# Tuning an antibody against a Microviridae nonstructural protein

The starting design is an antibody Fv whose heavy and light chains both rest on a nonstructural protein from an unclassified member of the Microviridae.

Target sequence: MRVQLFSVFDTKSRIYLAPFVARSQVDATRQIASSFRDPQMKDTPVGQNPEDFELFLVGSFDDESGDMSVCKPTFVANLGNLRDDSRGSTVSS

Starting design: VH: EVQLVESGGGLVKPGGSLKLSCAASGFSFSDNLMSWVRQSPEKRLEWVATIFENGVLTYYPDSVKGRFTISRDNAKNTLYLQMSSLRSDDTAIYYCTRTEGRLNAMDYWGQGTILTVSS VL: DIVVTQSPKFMSTSAGDRVSITCKARQDIYTYINWYQQKPGQSPKLLIYRNSKRYTGVPDRFTGSGSGTDFTLTISSVQSEDVADYFCQQMLVDYTTFGAGTKLELK

Predicted structure:
């Protein structure tokens, strides 16, 4: 199966964080949305200012062949739009 | 100026095959995602294929998967769509589109080429 | 799989009016909406990307808004040149789908 590689871009520092794998963008965004429920997240830059962070697709990996491929960063989501409270009532970035 | 020029459309019988081309100019073709989007006679837009910059990632909806193949030749700045097992409901205007990854939106569209699938 | 529902299908209005077109996306995924304008006899043109960002050259009377599942394209003062079909697009990296379209006419 070919899994996708994602990275979070910090728009303030202009740095991409270490990439992580997910089977799809749906899984990647659910993992990130779920992380906002962690109490420790509220003390991090992501937890405090999620609108400053953007999720990108940056490549893929085939887990049968070991083939890794990169792509130009392709926008997926602003993390401010992945917080649970943004779905119903909060202003998106 | 960015230009996308599709060609290769025509009349084809059901079950037939046809290959579309899209000549690109005015931008760095190899730095951009490319897609095909079709518009039915009823004006409905349907995405039919996307290919990433180096050709490794390709994606299709179920309606065309297994029948259509997107490809690109970055040395010739040309996008292709190979179509087989054509059906009457493949009749449409086929547009070549460009997506710059940070936008992730189709910001340039060609004029389209017409495919008619009829007995 | 993914369906985006656009309404209304047809809208007849007067020049200078404010109009809104809505697009409803799937509840269980996070995504964003792009908006396109297609004038008669022309190819679609990008208006709004990533929910609310105006593409280059798009007049500021076009505004995109919304998040989650409910998205809106608003034209604050309709001009005669705005007679067109409008389409929303739900965008994923590996899949995309368009709304059924909205035809805007002037009375």

All structures and binding outcomes here are computational estimates, and none has been measured. Numbering runs sequentially along each chain.

The heavy chain lies along target residues S69 to F75, with heavy G101 hydrogen-bonded to F75, backbone to backbone. The light chain covers helical target residues, including Q25, V26, A33 and L82, and also reaches F75.

## Round 1: heavy E53D

For binding to the target, heavy E53D is predicted to be beneficial. In CDR-H2, glutamate only leans on target K72. Aspartate also touches target C71 and hydrogen-bonds to the K72 backbone, although heavy N54 loses its bond to target S69. The shorter side chain probably positions the carboxylate better. The mutation is kept.

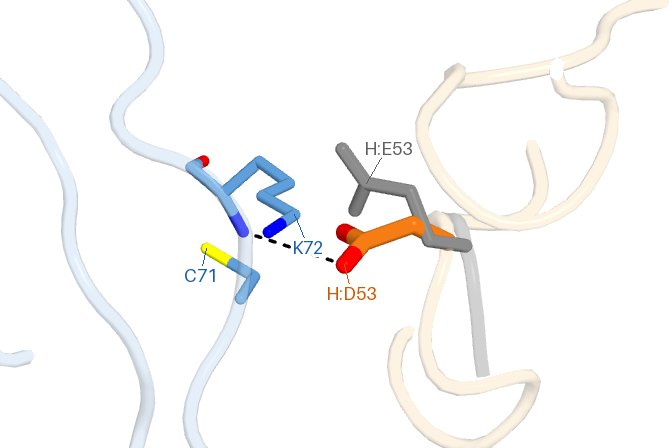
Heavy E53D beside target C71 and K72, with the old side chain gray, the new one orange and target residues blue. Throughout, dashed lines are the polar contacts of just the one model drawn; some don't hold up in repeat predictions, and the text doesn't count them.

## Round 2: heavy D31W

If we introduce heavy D31W, what we expect to see is looser binding than in the best design so far. This CDR-H1 aspartate forms a salt bridge with target K72. Tryptophan still touches the lysine but cannot pair with its charge, which likely explains the loss. Aspartate stays.

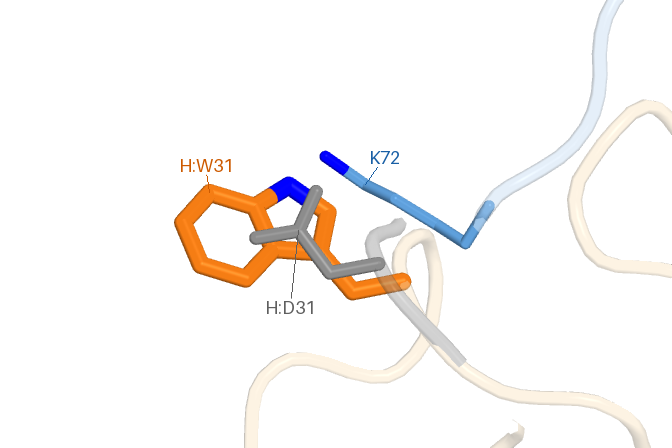
Heavy D31W beside target K72.

## Round 3: heavy N104K

With heavy N104K applied, predicted binding is greatly reduced. The CDR-H3 asparagine hydrogen-bonds to the backbone of target F75. A long, charged lysine may not fit there, but the variant cannot be placed reliably, so its contacts are unknown. We keep asparagine.

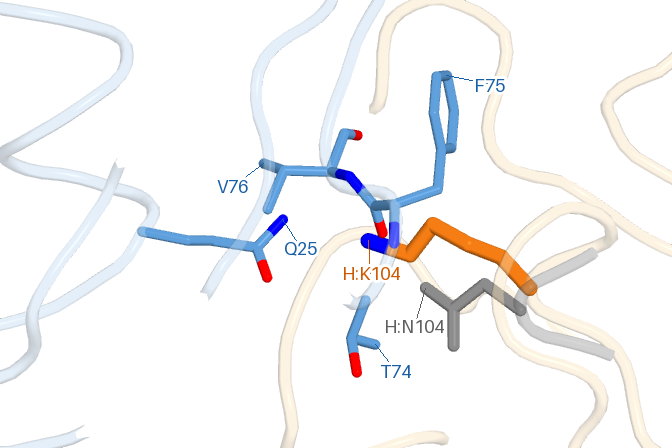
Heavy N104K laid onto the earlier design's pose, with target Q25, T74, F75 and V76.

## Round 4: light I29T

Adding light I29T should make modelled binding tighter. In CDR-L1, isoleucine rests against target V26, whereas the smaller, more polar threonine only grazes target V26 and T29. These contacts do not explain the gain. The mutation is carried forward with heavy E53D.

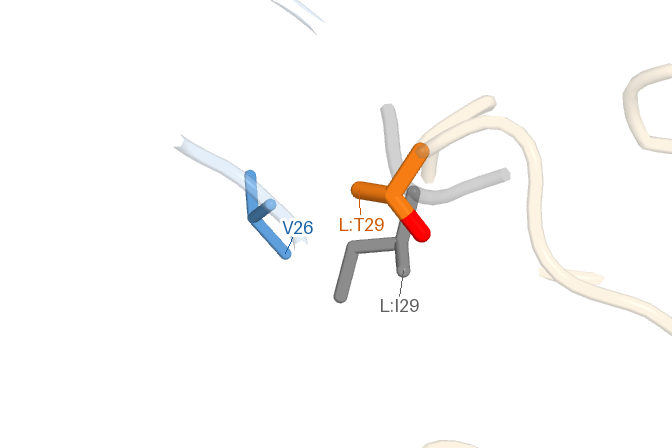
Light I29T beside target V26.

## Round 5: heavy R102L

Here heavy R102L keeps predicted binding steady. Both side chains lie against target F56 from CDR-H3, and the variant adds contacts elsewhere, including light V93 with target T74. Nonpolar contact may matter more than charge at this spot. Without a clear gain, arginine stays.

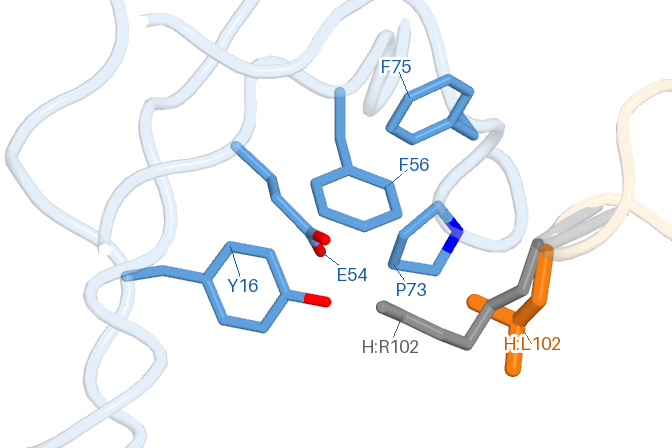
Heavy R102L with target Y16, E54, F56, P73 and F75.

## Round 6: light Y32N

For binding to the target, light Y32N is predicted to be neutral. This CDR-L1 tyrosine touches target F75 and A77 and hydrogen-bonds to target N81 and the N78 backbone. Asparagine retains only the F75 contact, suggesting that the others add little overall. It is not adopted.

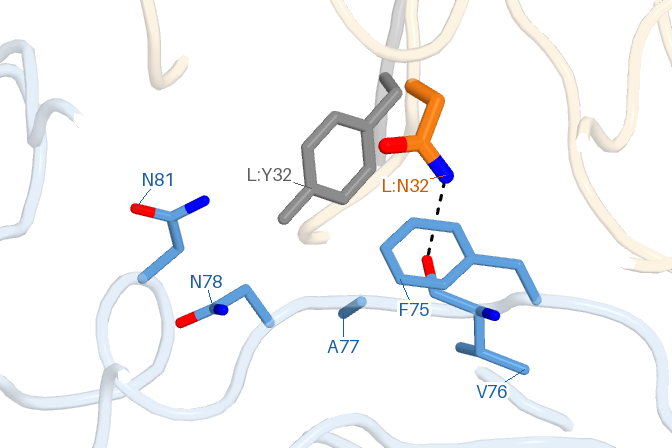
Light Y32N with target F75, A77, N78 and N81.

## Round 7: light L92T

If we introduce light L92T, the prediction is looser binding. Both residues touch target Q25 from CDR-L3, so the contacts offer no clear cause. The shorter threonine may cover that surface less well. Leucine remains.

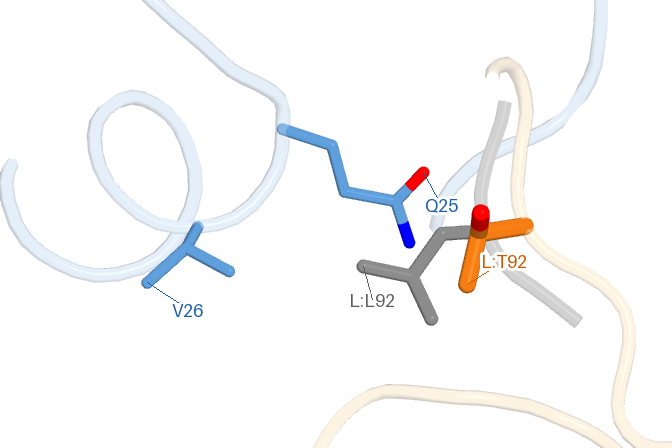
Light L92T beside target Q25 and V26.

## Round 8: heavy F52P

With heavy F52P applied, computed binding is maintained. The CDR-H2 phenylalanine sits against target L57, C71 and T74, while proline makes no lasting contact. The heavy D31 salt bridge also disappears. New contacts, such as heavy L57 with target R2 and light V93 with target T74, may compensate. Proline is not taken forward.

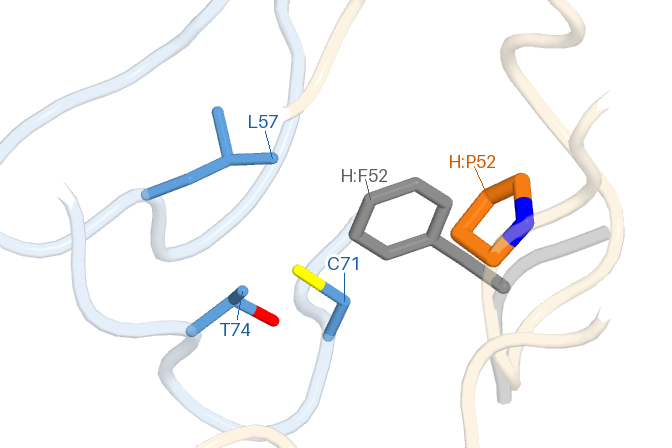
Heavy F52P with target L57, C71 and T74.

## Round 9: light Y32Q

Adding light Y32Q should leave predicted binding much the same. Glutamine is longer than asparagine, yet it too touches only target F75 and makes none of tyrosine's hydrogen bonds. Such bonds can be worth little when water is an equally good partner. Tyrosine stays.

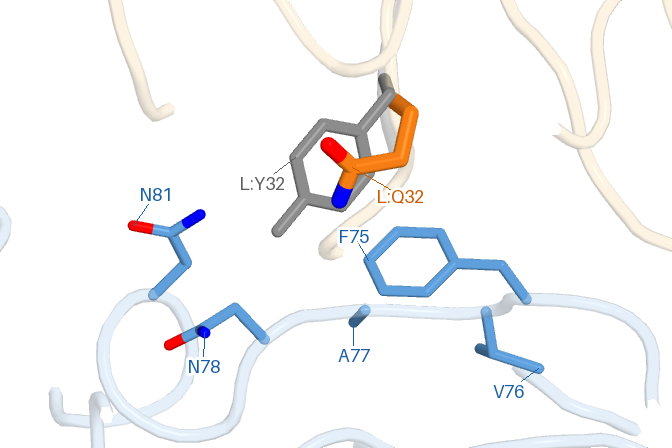
Light Y32Q with target F75, A77, N78 and N81.

## Round 10: light Y32L

Here light Y32L holds modelled binding steady. Leucine gives up tyrosine's hydrogen bonds and its contact with target A77 but still meets target F75. Every residue tried here, polar or not, keeps that contact, so it may be the useful one. The design is unchanged.

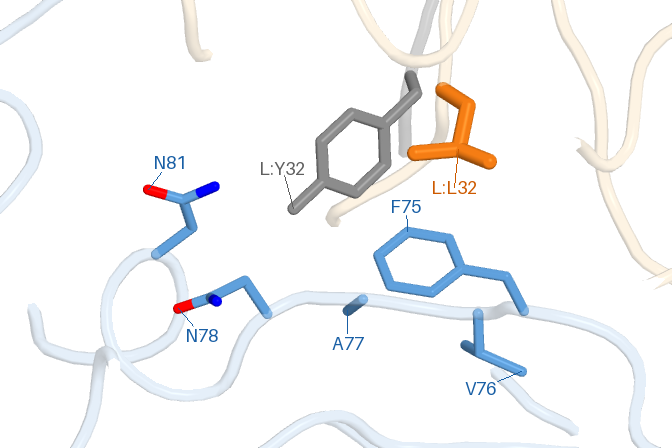
Light Y32L with target F75, A77, N78 and N81.

## Round 11: light R50S

For predicted binding, light R50S is neutral. This CDR-L2 arginine pairs with target E54 in the starting design, but in the best design so far it only leans on target F75. Serine scarcely reaches that ring, a loss perhaps offset by gains such as a hydrogen bond from light Y30 to target D84. We retain arginine.

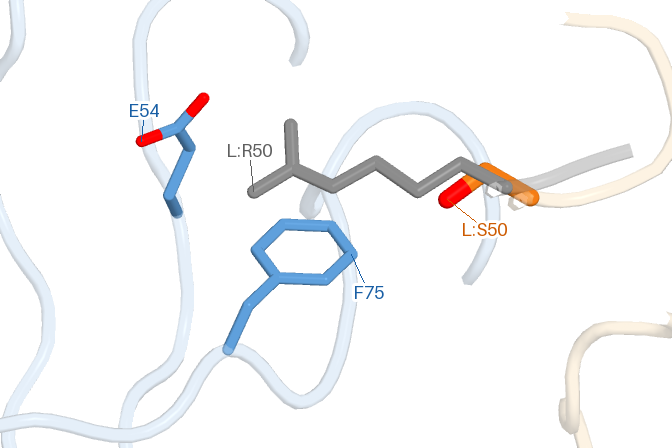
Light R50S beside target E54 and F75.

## Round 12: light D28T

If we introduce light D28T, we expect much looser binding. The CDR-L1 aspartate, initially paired with target R30, now forms a salt bridge with target R87. Uncharged threonine finds no stable partner, which suggests that negative charge matters near these arginines. Aspartate stays.

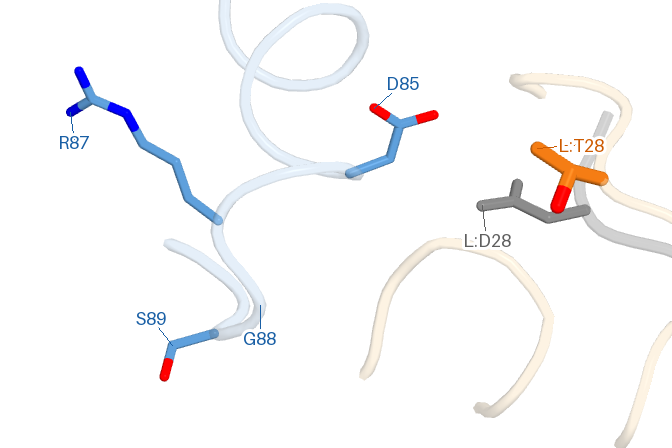
Light D28T with target D85, R87, G88 and S89.

## Round 13: heavy L57Q

With heavy L57Q applied, predicted binding is enhanced. In CDR-H2, leucine touches only target S60. Glutamine keeps that contact, reaches target G59 and hydrogen-bonds to its backbone, which a leucine side chain cannot do. That bond plausibly helps, though contacts also shift elsewhere, with light D94 bonding to the target Q25 backbone. The mutation is kept.

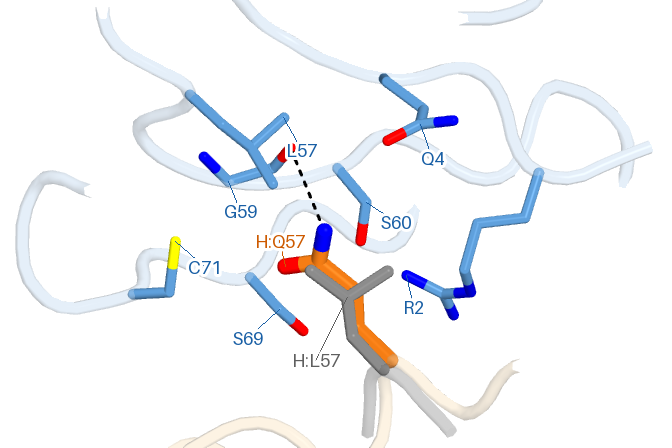
Heavy L57Q with target Q4, G59, S60 and S69 among its neighbours.

## Round 14: heavy G101D

Adding heavy G101D should make little difference to computed binding. Aspartate preserves this CDR-H3 position's backbone bond to target F75, touches target T74 and forms a salt bridge with target K72. However, heavy D31 loses its packing against that lysine and light Y32 its bond to target N81, so the changes may cancel. Aspartate is not adopted.

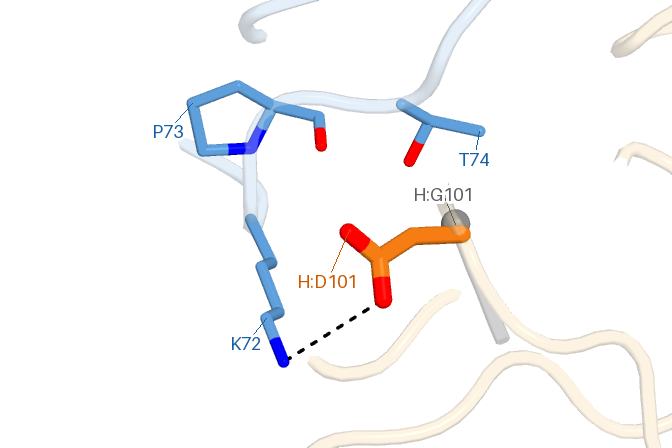
Heavy G101D with target K72, P73 and T74.

## Round 15: light Y30Q

Here light Y30Q lowers predicted binding. The CDR-L1 tyrosine spans target T29, A33, L82 and R87, while glutamine reaches only L82. A broad ring seems better suited to bridging these helices than a narrow, flexible side chain. Tyrosine remains.

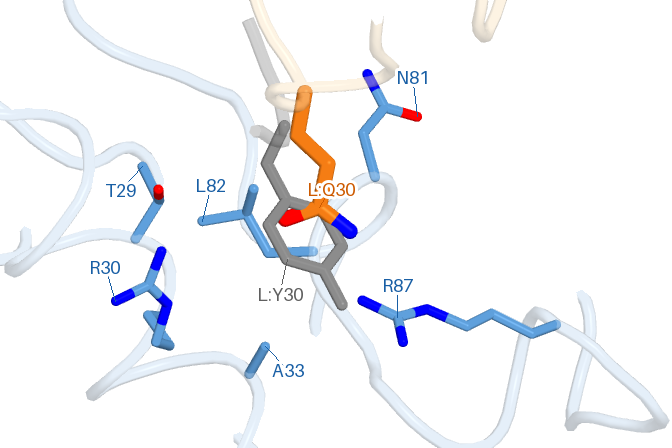
Light Y30Q with target T29, A33, L82 and R87.

## Round 16: heavy N54D

For binding to the target, heavy N54D is expected to be neutral. The CDR-H2 asparagine touches target V70 and hydrogen-bonds to its backbone. The similarly sized aspartate instead bonds to target S69 and touches C71, apparently an even trade. We keep asparagine.

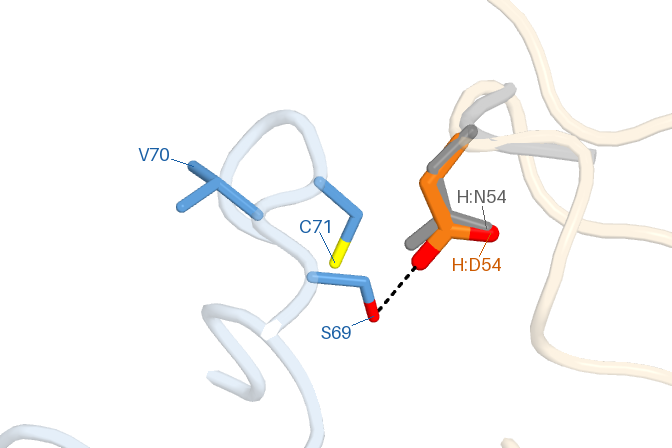
Heavy N54D with target S69, V70 and C71.

## Round 17: heavy N54R

If we introduce heavy N54R, modelled binding loosens. Arginine touches target V70 without a hydrogen bond, and heavy F52 loses contact with target T74. Since asparagine and aspartate each make a bond here, a short polar side chain probably fits this stretch better. Arginine is set aside.

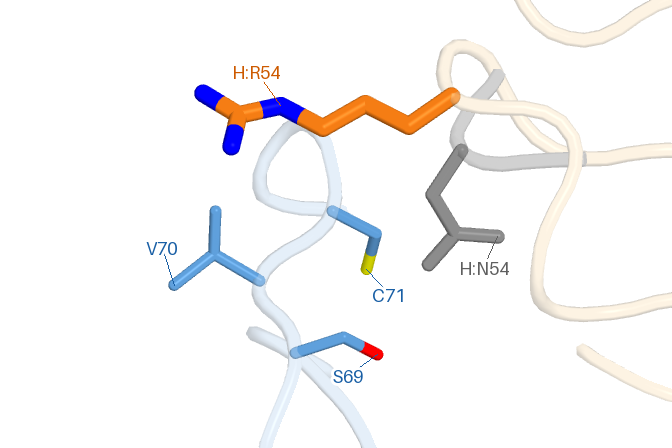
Heavy N54R with target S69, V70 and C71.

## Round 18: heavy F52L/G101P

With heavy F52L/G101P applied, binding is predicted to be enhanced. Leucine keeps the contact with target C71 but gives up target L57 and T74. Proline retains the backbone bond to target F75 and adds packing against K72 and T74. Nearby, heavy L33 reaches target T74 and heavy Q57 bonds to target S69, while heavy N104 loses its bond to target F75.

Proline may stiffen CDR-H3, and the smaller leucine may let its neighbours settle closer. Neither mutation is tested alone, so the credit belongs to the pair. Both are kept.

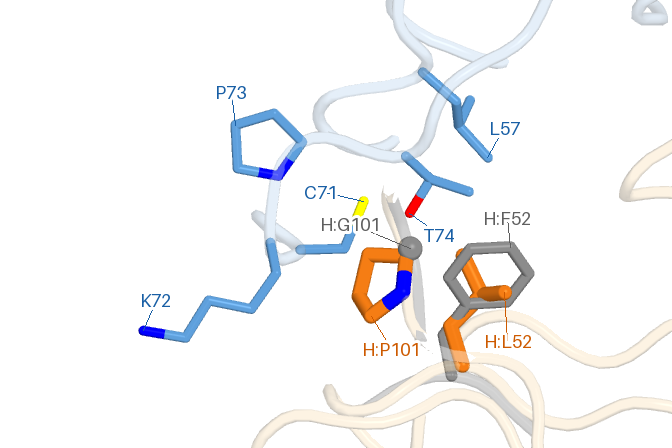
Heavy F52L/G101P with target L57, C71, K72, P73 and T74.

## The resulting design

The best design overall combines heavy F52L/E53D/L57Q/G101P with light I29T. It is predicted to bind far better than the start, and its interface is modelled with confidence.

Final design: VH: EVQLVESGGGLVKPGGSLKLSCAASGFSFSDNLMSWVRQSPEKRLEWVATILDNGVQTYYPDSVKGRFTISRDNAKNTLYLQMSSLRSDDTAIYYCTRTEPRLNAMDYWGQGTILTVSS VL: DIVVTQSPKFMSTSAGDRVSITCKARQDTYTYINWYQQKPGQSPKLLIYRNSKRYTGVPDRFTGSGSGTDFTLTISSVQSEDVADYFCQQMLVDYTTFGAGTKLELK

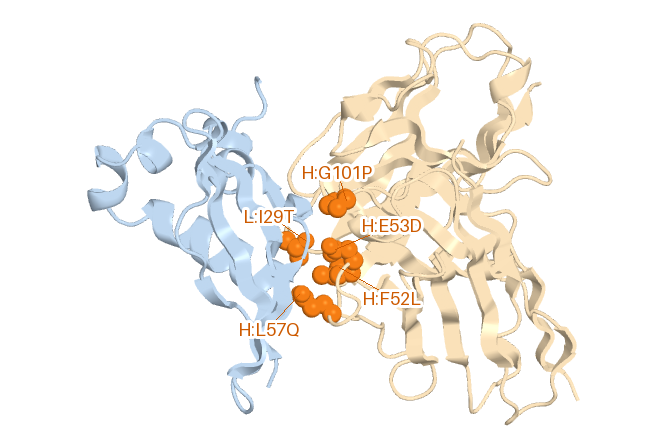
The whole final complex, with the target pale blue, the binder pale orange and side chains that differ from the start as orange spheres.

## What this target wants from a binder

Along the target's strands and the K72 loop, the predictions favor polar side chains that reach backbone: heavy D53 at target K72, heavy Q57 at target G59 and heavy N54 at target V70. Aspartate also serves at heavy 54, by bonding to target S69. They favor an acid at heavy 31 for target K72, and leucine at heavy 52 together with proline at heavy 101, covering target C71, K72 and T74 while preserving the backbone bond to F75.

On the helical side, they favor aspartate at light 28 for target R87, a broad aromatic ring at light 30 and leucine at light 92 against target Q25. Threonine is preferred to isoleucine at light 29, for unclear reasons. Light 32, light 50 and heavy 102 tolerate the replacements tried.

The predictions argue most strongly against lysine at heavy 104 and replacing the light 28 acid with threonine. They also disfavor tryptophan at heavy 31, arginine at heavy 54, glutamine at light 30 and threonine at light 92.